# Substitutions in a minibinder against N5-carboxyaminoimidazole ribonucleotide mutase

The target was N5-carboxyaminoimidazole ribonucleotide mutase from *Mycobacterium tuberculosis*.

Target sequence: MTPAGERPRVGVIMGSDSDWPVMADAAAALAEFDIPAEVRVVSAHRTPEAMFSYARGAAERGLEVIIAGAGGAAHLPGMVAAATPLPVIGVPVPLGRLDGLDSLLSIVQMPAGVPVATVSIGGAGNAGLLAVRMLGAANPQLRARIVAFQDRLADVVAAKDAELQRLAGKLTRD

Starting binder sequence: SRRERRIREIEALIEQLPEEVREQLRAEYDANLNYFRSLGPDMSRFLEIFLDSFFNFVKALLRFQ

Modelled complex:
Amino acid sequence: MTPAGERPRVGVIMGSDSDWPVMADAAAALAEFDIPAEVRVVSAHRTPEAMFSYARGAAERGLEVIIAGAGGAAHLPGMVAAATPLPVIGVPVPLGRLDGLDSLLSIVQMPAGVPVATVSIGGAGNAGLLAVRMLGAANPQLRARIVAFQDRLADVVAAKDAELQRLAGKLTRD
Amino acid sequence: SRRERRIREIEALIEQLPEEVREQLRAEYDANLNYFRSLGPDMSRFLEIFLDSFFNFVKALLRFQ
Repeated sequence: MTPAGERPRVGVIMGSDSDWPVMADAAAALAEFDIPAEVRVVSAHRTPEAMFSYARGAAERGLEVIIAGAGGAAHLPGMVAAATPLPVIGVPVPLGRLDGLDSLLSIVQMPAGVPVATVSIGGAGNAGLLAVRMLGAANPQLRARIVAFQDRLADVVAAKDAELQRLAGKLTRD
Repeated sequence: SRRERRIREIEALIEQLPEEVREQLRAEYDANLNYFRSLGPDMSRFLEIFLDSFFNFVKALLRFQ
């Protein structure tokens, strides 16, 4: 990767590398908009000082948004949110018997004063898109790109409907 | 103390959980409690945030039964 002008603006963090198959969608969404991002494993249980150091130092390093994924009743997104002035987007990663309900509840049930913007279970792609929208709130060029993305979604839906009509027409012609 | 009361409240709520998830969540609670206690007094704010978060989480989970 070239380092030219690529200081990360968004941090994508997770409690375990086993969360990466889910969290990769956040990185992909950011890359679609050319938003430089860093990807880190930050284990609350094995490297506690690293988690707090990451959260406290993120703004000074130029990060503007943190996307944090966690499975089970892991509190990574909330603890990061408690230790940083940056907006934190929480991604509940499905894990174990509760299929991510424990992850979701652990993230959304933070006490007053500790906000986390929580997406759906497994919703890392939307977390990336939400981060782009946060960056675009005061950036007209980025907002225009967001609008173009939304237009492309409409085209994809129209193409899927057209294919469905084609398939349904074949069935009824027989 | 207020902290000790919250700990006892959480432990009581855990015992109300269905058996199939009770032991998992007890283990997760105990591990997190030990972790946040180990951070020392300068970090006591995070222990309190953890306790409040876990309390809210278990209450919410019990409502979904």

All structures and binding effects described here were computed, not measured.

## Round 1: Glu20 to Asp, Tyr35 to Trp

With aspartate in place of Glu20 and tryptophan in place of Tyr35, the binder's predicted affinity decreased. Glu20, in a loop, had rested against target Arg97, while Tyr35, on helix 2, had touched target Pro48 and hydrogen-bonded to the backbone of target Ala44. The variant could not be placed reliably, so its contacts offered no explanation. The starting design remained the incumbent.

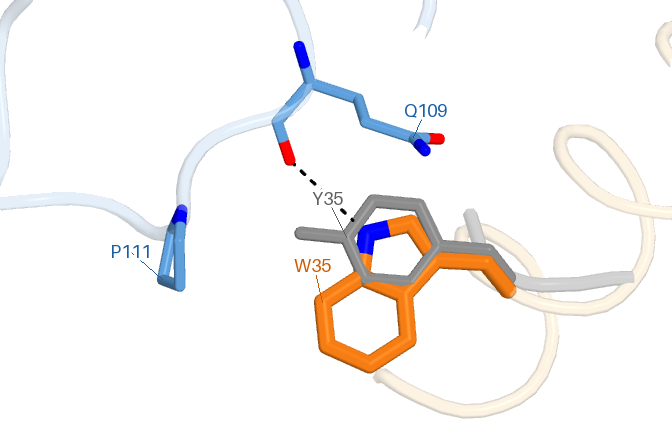
Tryptophan (orange) in place of Tyr35 (gray), with target Gln109 and Pro111 (blue) and the old binder laid onto the new pose. In every panel, a dashed line is a polar contact in that particular model; the text goes by what most predictions agree on, which may be fewer bonds.

## Round 2: Glu28 to Asp

Aspartate in place of Glu28 had a slightly positive predicted effect, and the variant became the incumbent. On helix 2, the glutamate had sat close to another negative charge, target Asp102. The shorter aspartate only grazed target Ala73, and binder Leu61 gained contact with target Leu98. Reduced repulsion may have contributed to this small gain.

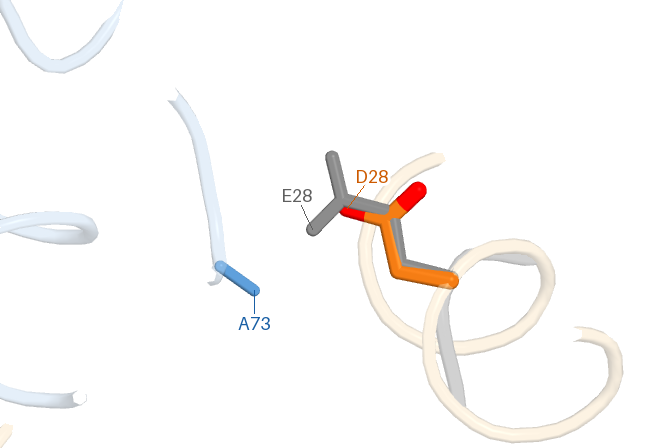
Aspartate in place of Glu28, with target Ala73.

## Round 3: Asn32 to Trp, Ile49 to Leu

Tryptophan in place of Asn32 and leucine in place of Ile49 left predicted affinity about level, and neither was kept. Where asparagine had hardly reached the target, tryptophan lay against target Ala44, His45 and His75, hydrogen-bonding to His45. On helix 3, leucine traded target Val114 for Met110. Losses elsewhere, including the contact of binder Phe36 with target Met79, may have offset the additions.

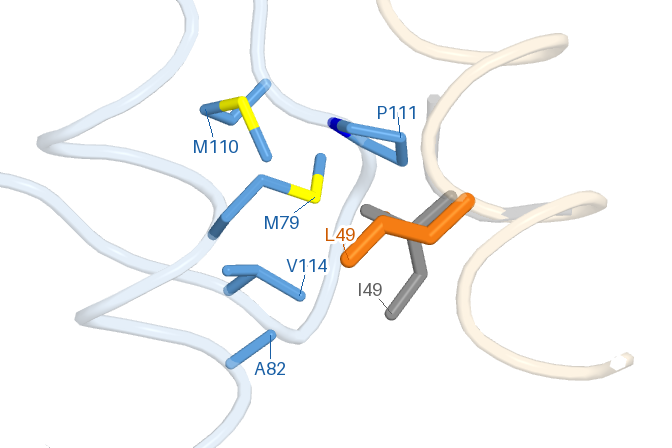
Leucine in place of Ile49, with target Met79, Met110, Pro111 and Val114.

## Round 4: Arg45 to Lys

The calculation was essentially indifferent to lysine in place of Arg45, so the incumbent stood. This helix 3 arginine had hydrogen-bonded to the backbone of target Ala82, but also lay near the positive charge of target Arg56. Lysine made no lasting contact. Giving up an attraction and a repulsion together plausibly left the balance unchanged.

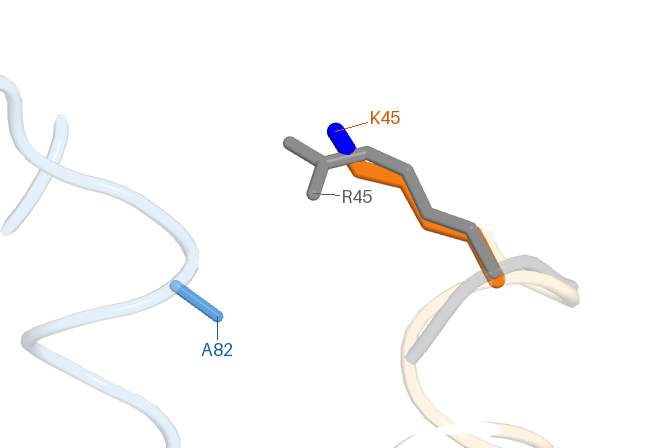
Lysine in place of Arg45, with target Ala82.

## Round 5: Leu25 to Tyr, Asn32 to Asp

With tyrosine in place of Leu25 and aspartate in place of Asn32, the modelled interface improved, and both helix 2 substitutions were carried forward. The old residues had only brushed the target. Tyrosine, whose ring holds a hydroxyl far from the backbone, settled against target Ala73 and Asp102 and hydrogen-bonded to the latter. Aspartate formed a hydrogen bond with target His45. Reaching these polar partners probably helped, though the two contributions could not be separated.

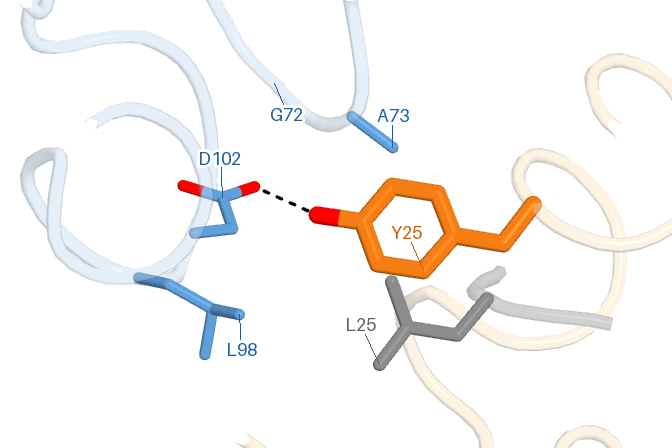
Tyrosine in place of Leu25, with target Gly72, Ala73, Leu98 and Asp102.

## Round 6: Tyr25 to Ile, Asp32 to Asn, Ser53 to Gly

Isoleucine in place of Tyr25, asparagine in place of Asp32 and glycine in place of Ser53 had a roughly neutral predicted effect and were not adopted. The hydrogen bonds gained in round 5 disappeared, as did the serine's packing against target Met110. However, binder Gln24 now bonded to target Arg97 and Asp102. That may have compensated, a reminder to inspect the neighbours of any substitution.

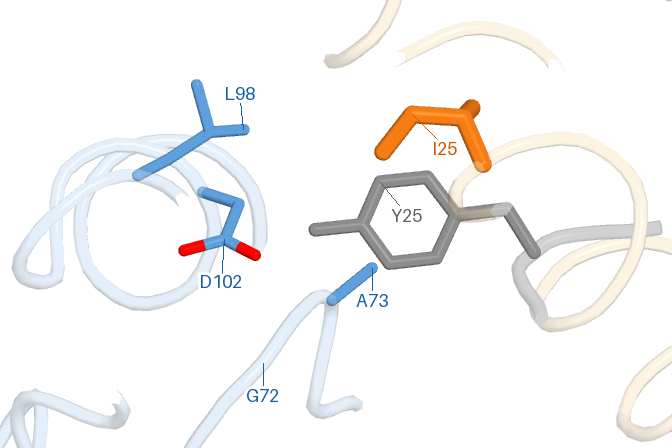
Isoleucine in place of Tyr25, with target Gly72, Ala73, Leu98 and Asp102.

## Round 7: Phe46 to Met, Asn56 to Leu

A variant with methionine in place of Phe46 and leucine in place of Asn56 was comparable to the incumbent by the score and did not replace it. Flexible, nonpolar methionine covered the same patch as the ring: target Phe52, Met79, Ala82 and Ala83. Farther along helix 3, leucine gave up a hydrogen bond to the backbone of target Gln109 but reached target Met110 and Pro111, possibly an even exchange.

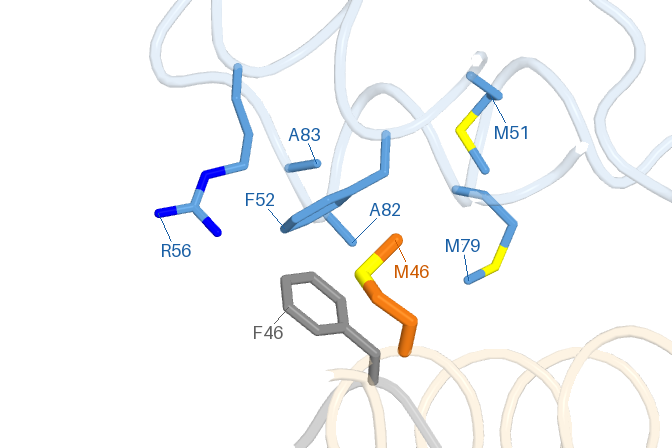
Methionine in place of Phe46, with target Phe52, Met79, Ala82 and Ala83.

## Round 8: Glu20 to Gln, Asp32 to Ile

Glutamine in place of Glu20, together with isoleucine in place of Asp32, was disfavored by the calculation and discarded. Glutamine kept only a faint contact with target Arg97. Isoleucine still touched target His45, but its hydrocarbon side chain could not hydrogen-bond. Round 6 had lost that bond without a net cost, so its loss alone was an incomplete explanation.

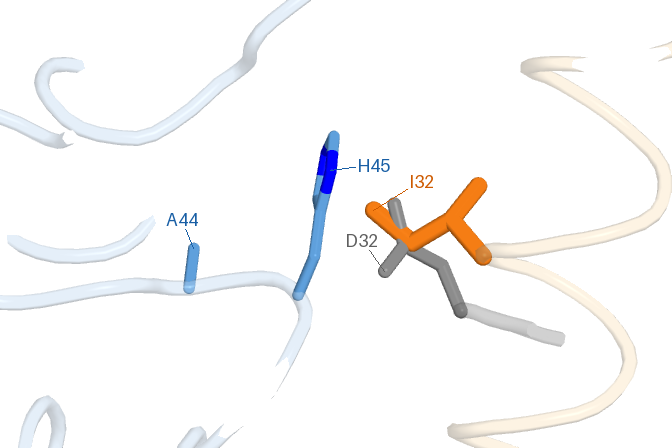
Isoleucine in place of Asp32, with target Ala44 and His45.

## Round 9: Glu20 to Asp

Aspartate in place of Glu20, now tried alone, scarcely moved predicted affinity, and glutamate stayed. The shorter side chain largely withdrew from target Arg97, while binder Gln24 gained a hydrogen bond to that arginine. Close packing from this loop position therefore seemed dispensable.

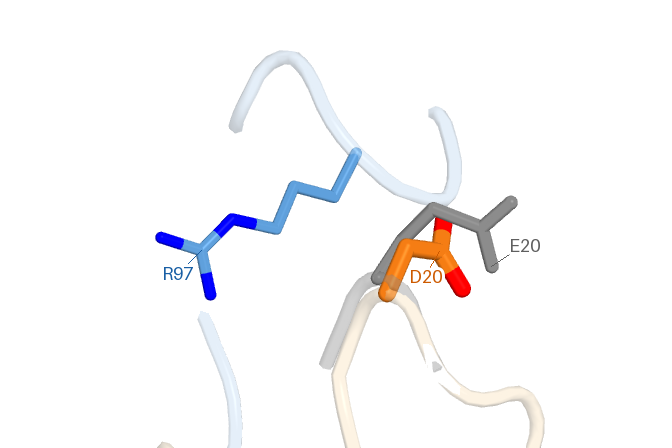
Aspartate in place of Glu20, with target Arg97.

## Round 10: Asp28 to Gln, Phe36 to Leu, Ser53 to Gln

With glutamine in place of Asp28, leucine in place of Phe36 and glutamine in place of Ser53, the modelled interface held steady, as did the incumbent. Gln28 left target His45 and hydrogen-bonded to the backbone of target Ala73, while Gln53 bonded to that of target Ser106. The smaller Leu36 kept target Phe52 but lost Met79. Thinner hydrophobic packing may have cancelled the polar gains.

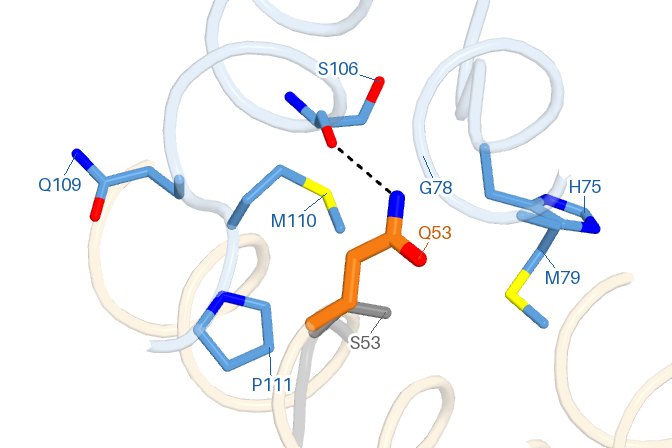
Glutamine in place of Ser53, with target His75, Ser106 and Met110.

## Round 11: Asn34 to Ala, Phe46 to Tyr, Ser53 to Trp

The design with alanine in place of Asn34, tyrosine in place of Phe46 and tryptophan in place of Ser53 was superior by the score and became the incumbent. Tyr46 preserved the old ring's packing and added a hydrogen bond to target Arg56. Serine had leaned only on target Met110, whereas the broad tryptophan also spanned target Ala73, Ala74, His75 and Ser106, bonding to the backbone of the last. Ala34 made no steady contact, although alanine generally suits a helix. Any of the three could have contributed.

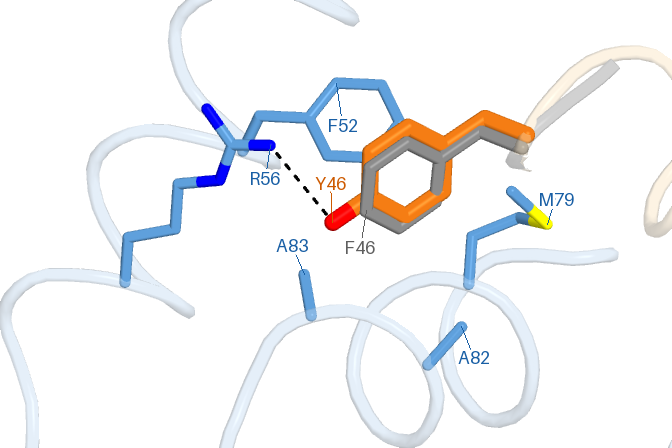
Tyrosine in place of Phe46, with target Phe52, Arg56, Met79, Ala82 and Ala83.

## Round 12: Glu20 to Asp, Val21 to Gln, Asp28 to Glu

Aspartate in place of Glu20, glutamine in place of Val21 and glutamate in place of Asp28 were together neither favored nor disfavored by the calculation, and none was retained. Asp20 formed a salt bridge with target Arg97, but Gln21 lost most of the valine's packing against target Arg97 and Leu98, and Glu28 left target His45. The new charge pair may merely have repaid those losses.

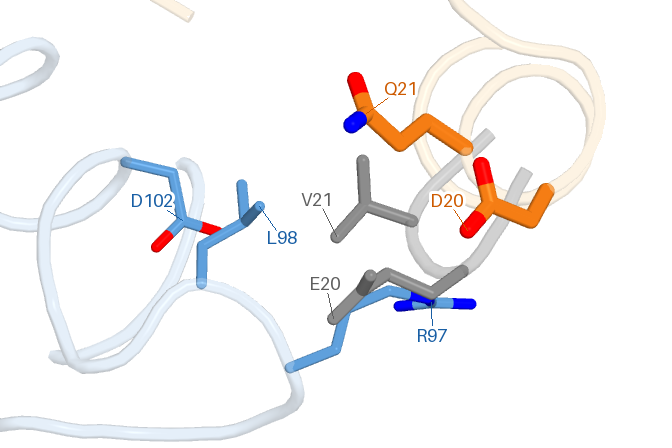
Aspartate in place of Glu20 and glutamine in place of Val21, with target Arg97, Leu98 and Asp102.

## Round 13: Tyr25 to Leu, Trp53 to Ser

For leucine in place of Tyr25 and serine in place of Trp53, the predicted effect was negative, so both aromatic residues stayed. Leucine retained only target Ala73 and serine only target Met110. Hydrogen bonds to target Asp102 and to the target backbone at Ala73 and Ser106 vanished. Removing both rings probably left this region poorly covered, but the cost could not be assigned to either.

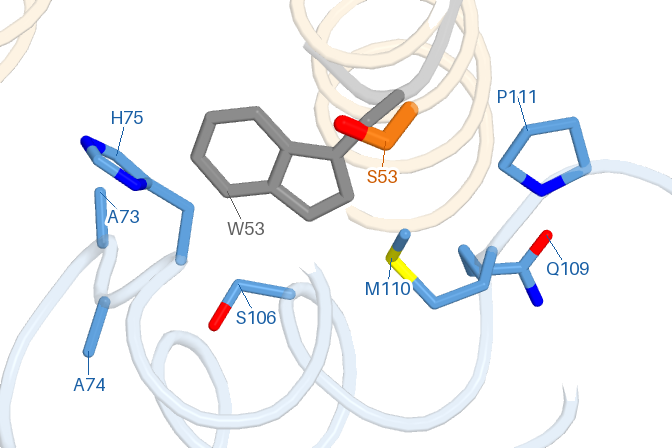
Serine in place of Trp53, with target Ala73, Ala74, His75, Ser106 and Met110.

## Round 14: Ile7 to Val, Ala27 to Gly, Gln65 to Asn

Valine in place of Ile7, glycine in place of Ala27 and asparagine in place of Gln65 gave a design that was inferior by the score and was set aside. Their own contacts did not explain this: positions 7 and 27 had no steady partners, and position 65 skimmed target Leu98 and Leu101 either way. Glycine may have loosened helix 2, or valine the packing of helix 1. Elsewhere, binder Tyr46 lost its hydrogen bond to target Arg56.

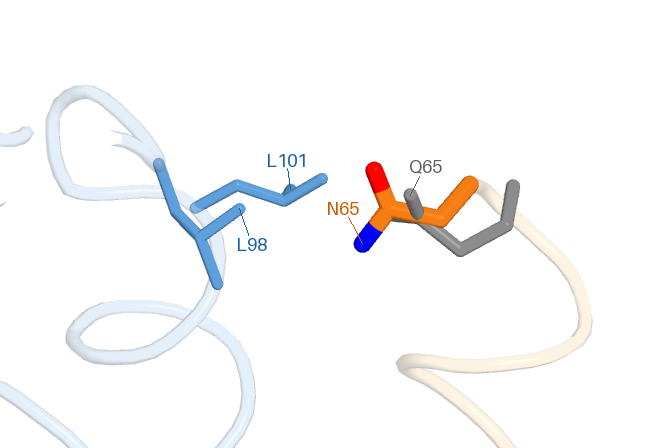
Asparagine in place of Gln65, with target Leu98 and Leu101.

## Round 15: Phe57 to Asn, Phe64 to Val

With asparagine in place of Phe57 and valine in place of Phe64, the modelled interface deteriorated, and the incumbent was kept. Both helix 3 rings had rested on target Leu105. Asparagine bonded to the backbone of target Ser106 but lost target Ala73 and Asp102, while valine touched target Leu101 instead of Leu105. The new hydrogen bond apparently could not replace so much nonpolar surface.

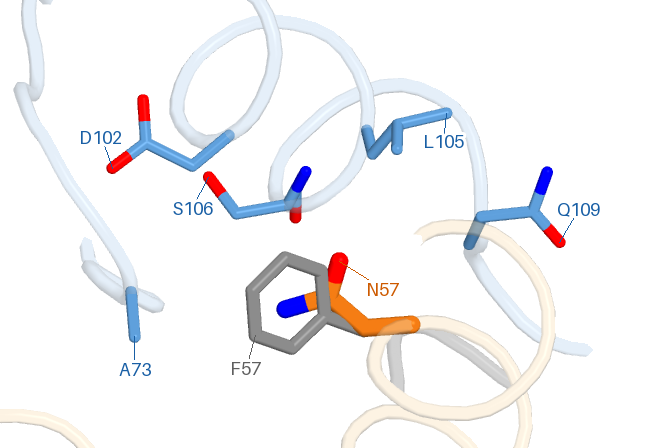
Asparagine in place of Phe57, with target Ala73, Asp102, Leu105 and Ser106.

## Round 16: Trp53 to Gly

Glycine in place of Trp53 left predicted affinity about the same, and tryptophan was retained. Its extensive packing gave way to glancing contacts with target Gln109, Met110 and Pro111. Meanwhile, binder Leu39 reached target Phe52 and binder Phe50 reached target Met79, perhaps compensating. The contacts did not fully explain this tolerance, which cautioned against crediting round 11 to tryptophan alone.

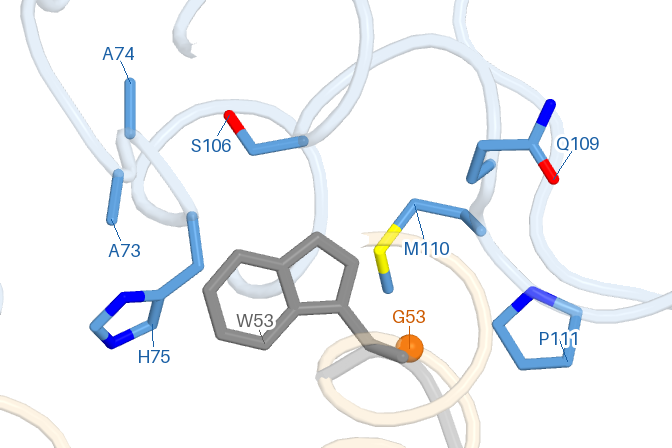
Glycine in place of Trp53, with target Ala73, His75, Ser106, Gln109, Met110 and Pro111.

## Round 17: Tyr35 to Trp

Tryptophan in place of Tyr35 had little predicted effect and was not taken up. The larger ring kept target Pro48 and Phe52 and added a hydrogen bond to target Glu49, while binder Arg45 lost its bond to target Ala82. Either aromatic residue seemed adequate here. Both substitutions from round 1 had thus been tolerated singly, though in later incumbents.

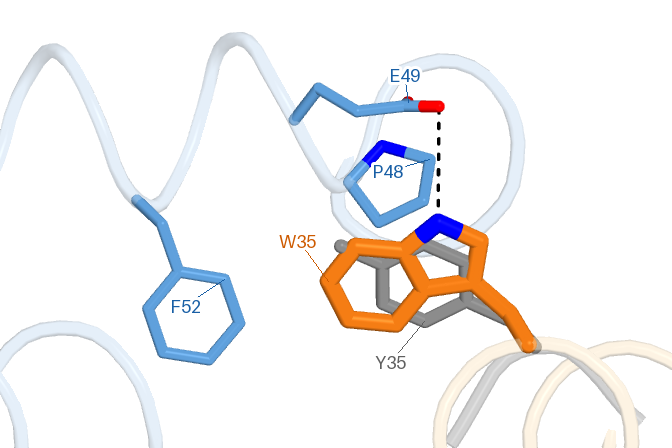
Tryptophan in place of Tyr35, with target Pro48, Glu49 and Phe52.

## The final design and what the predictions favored

The round 11 design was the best overall and far superior to the start by the score, although its interface was predicted with only moderate confidence. Its new residues were Tyr25, Asp28, Asp32, Ala34, Tyr46 and Trp53.

Final binder sequence: SRRERRIREIEALIEQLPEEVREQYRADYDADLAYFRSLGPDMSRYLEIFLDWFFNFVKALLRFQ

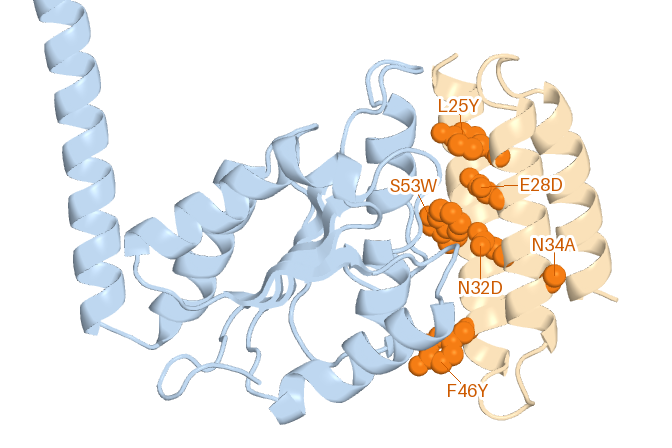
The final complex, with the target pale blue, the binder pale orange and side chains that differ from the start as orange spheres.

The predictions favored a broad hydrophobic face on binder helix 3. Position 46 covered the target patch around Phe52 and Met79 with phenylalanine, methionine or tyrosine, the last also bonding to target Arg56. Large nonpolar residues at positions 57 and 64 covered target Leu105. Trp53 touched a wide surface, yet glycine there did about as well.

On helix 2, the favored combination was more polar: tyrosine at 25 reaching target Asp102, aspartate at 32 bonding to target His45 and, marginally, aspartate at 28. Position 35 accepted either tyrosine or tryptophan.

The combinations to avoid, by these predictions, shrank positions 25 and 53 together, removed both rings at 57 and 64, or paired a nonpolar residue at 32 with an uncharged one at 20. Jointly trimming side chains outside the main interface was also disfavored, and extra hydrogen bonds often brought no predicted gain when packing was lost elsewhere.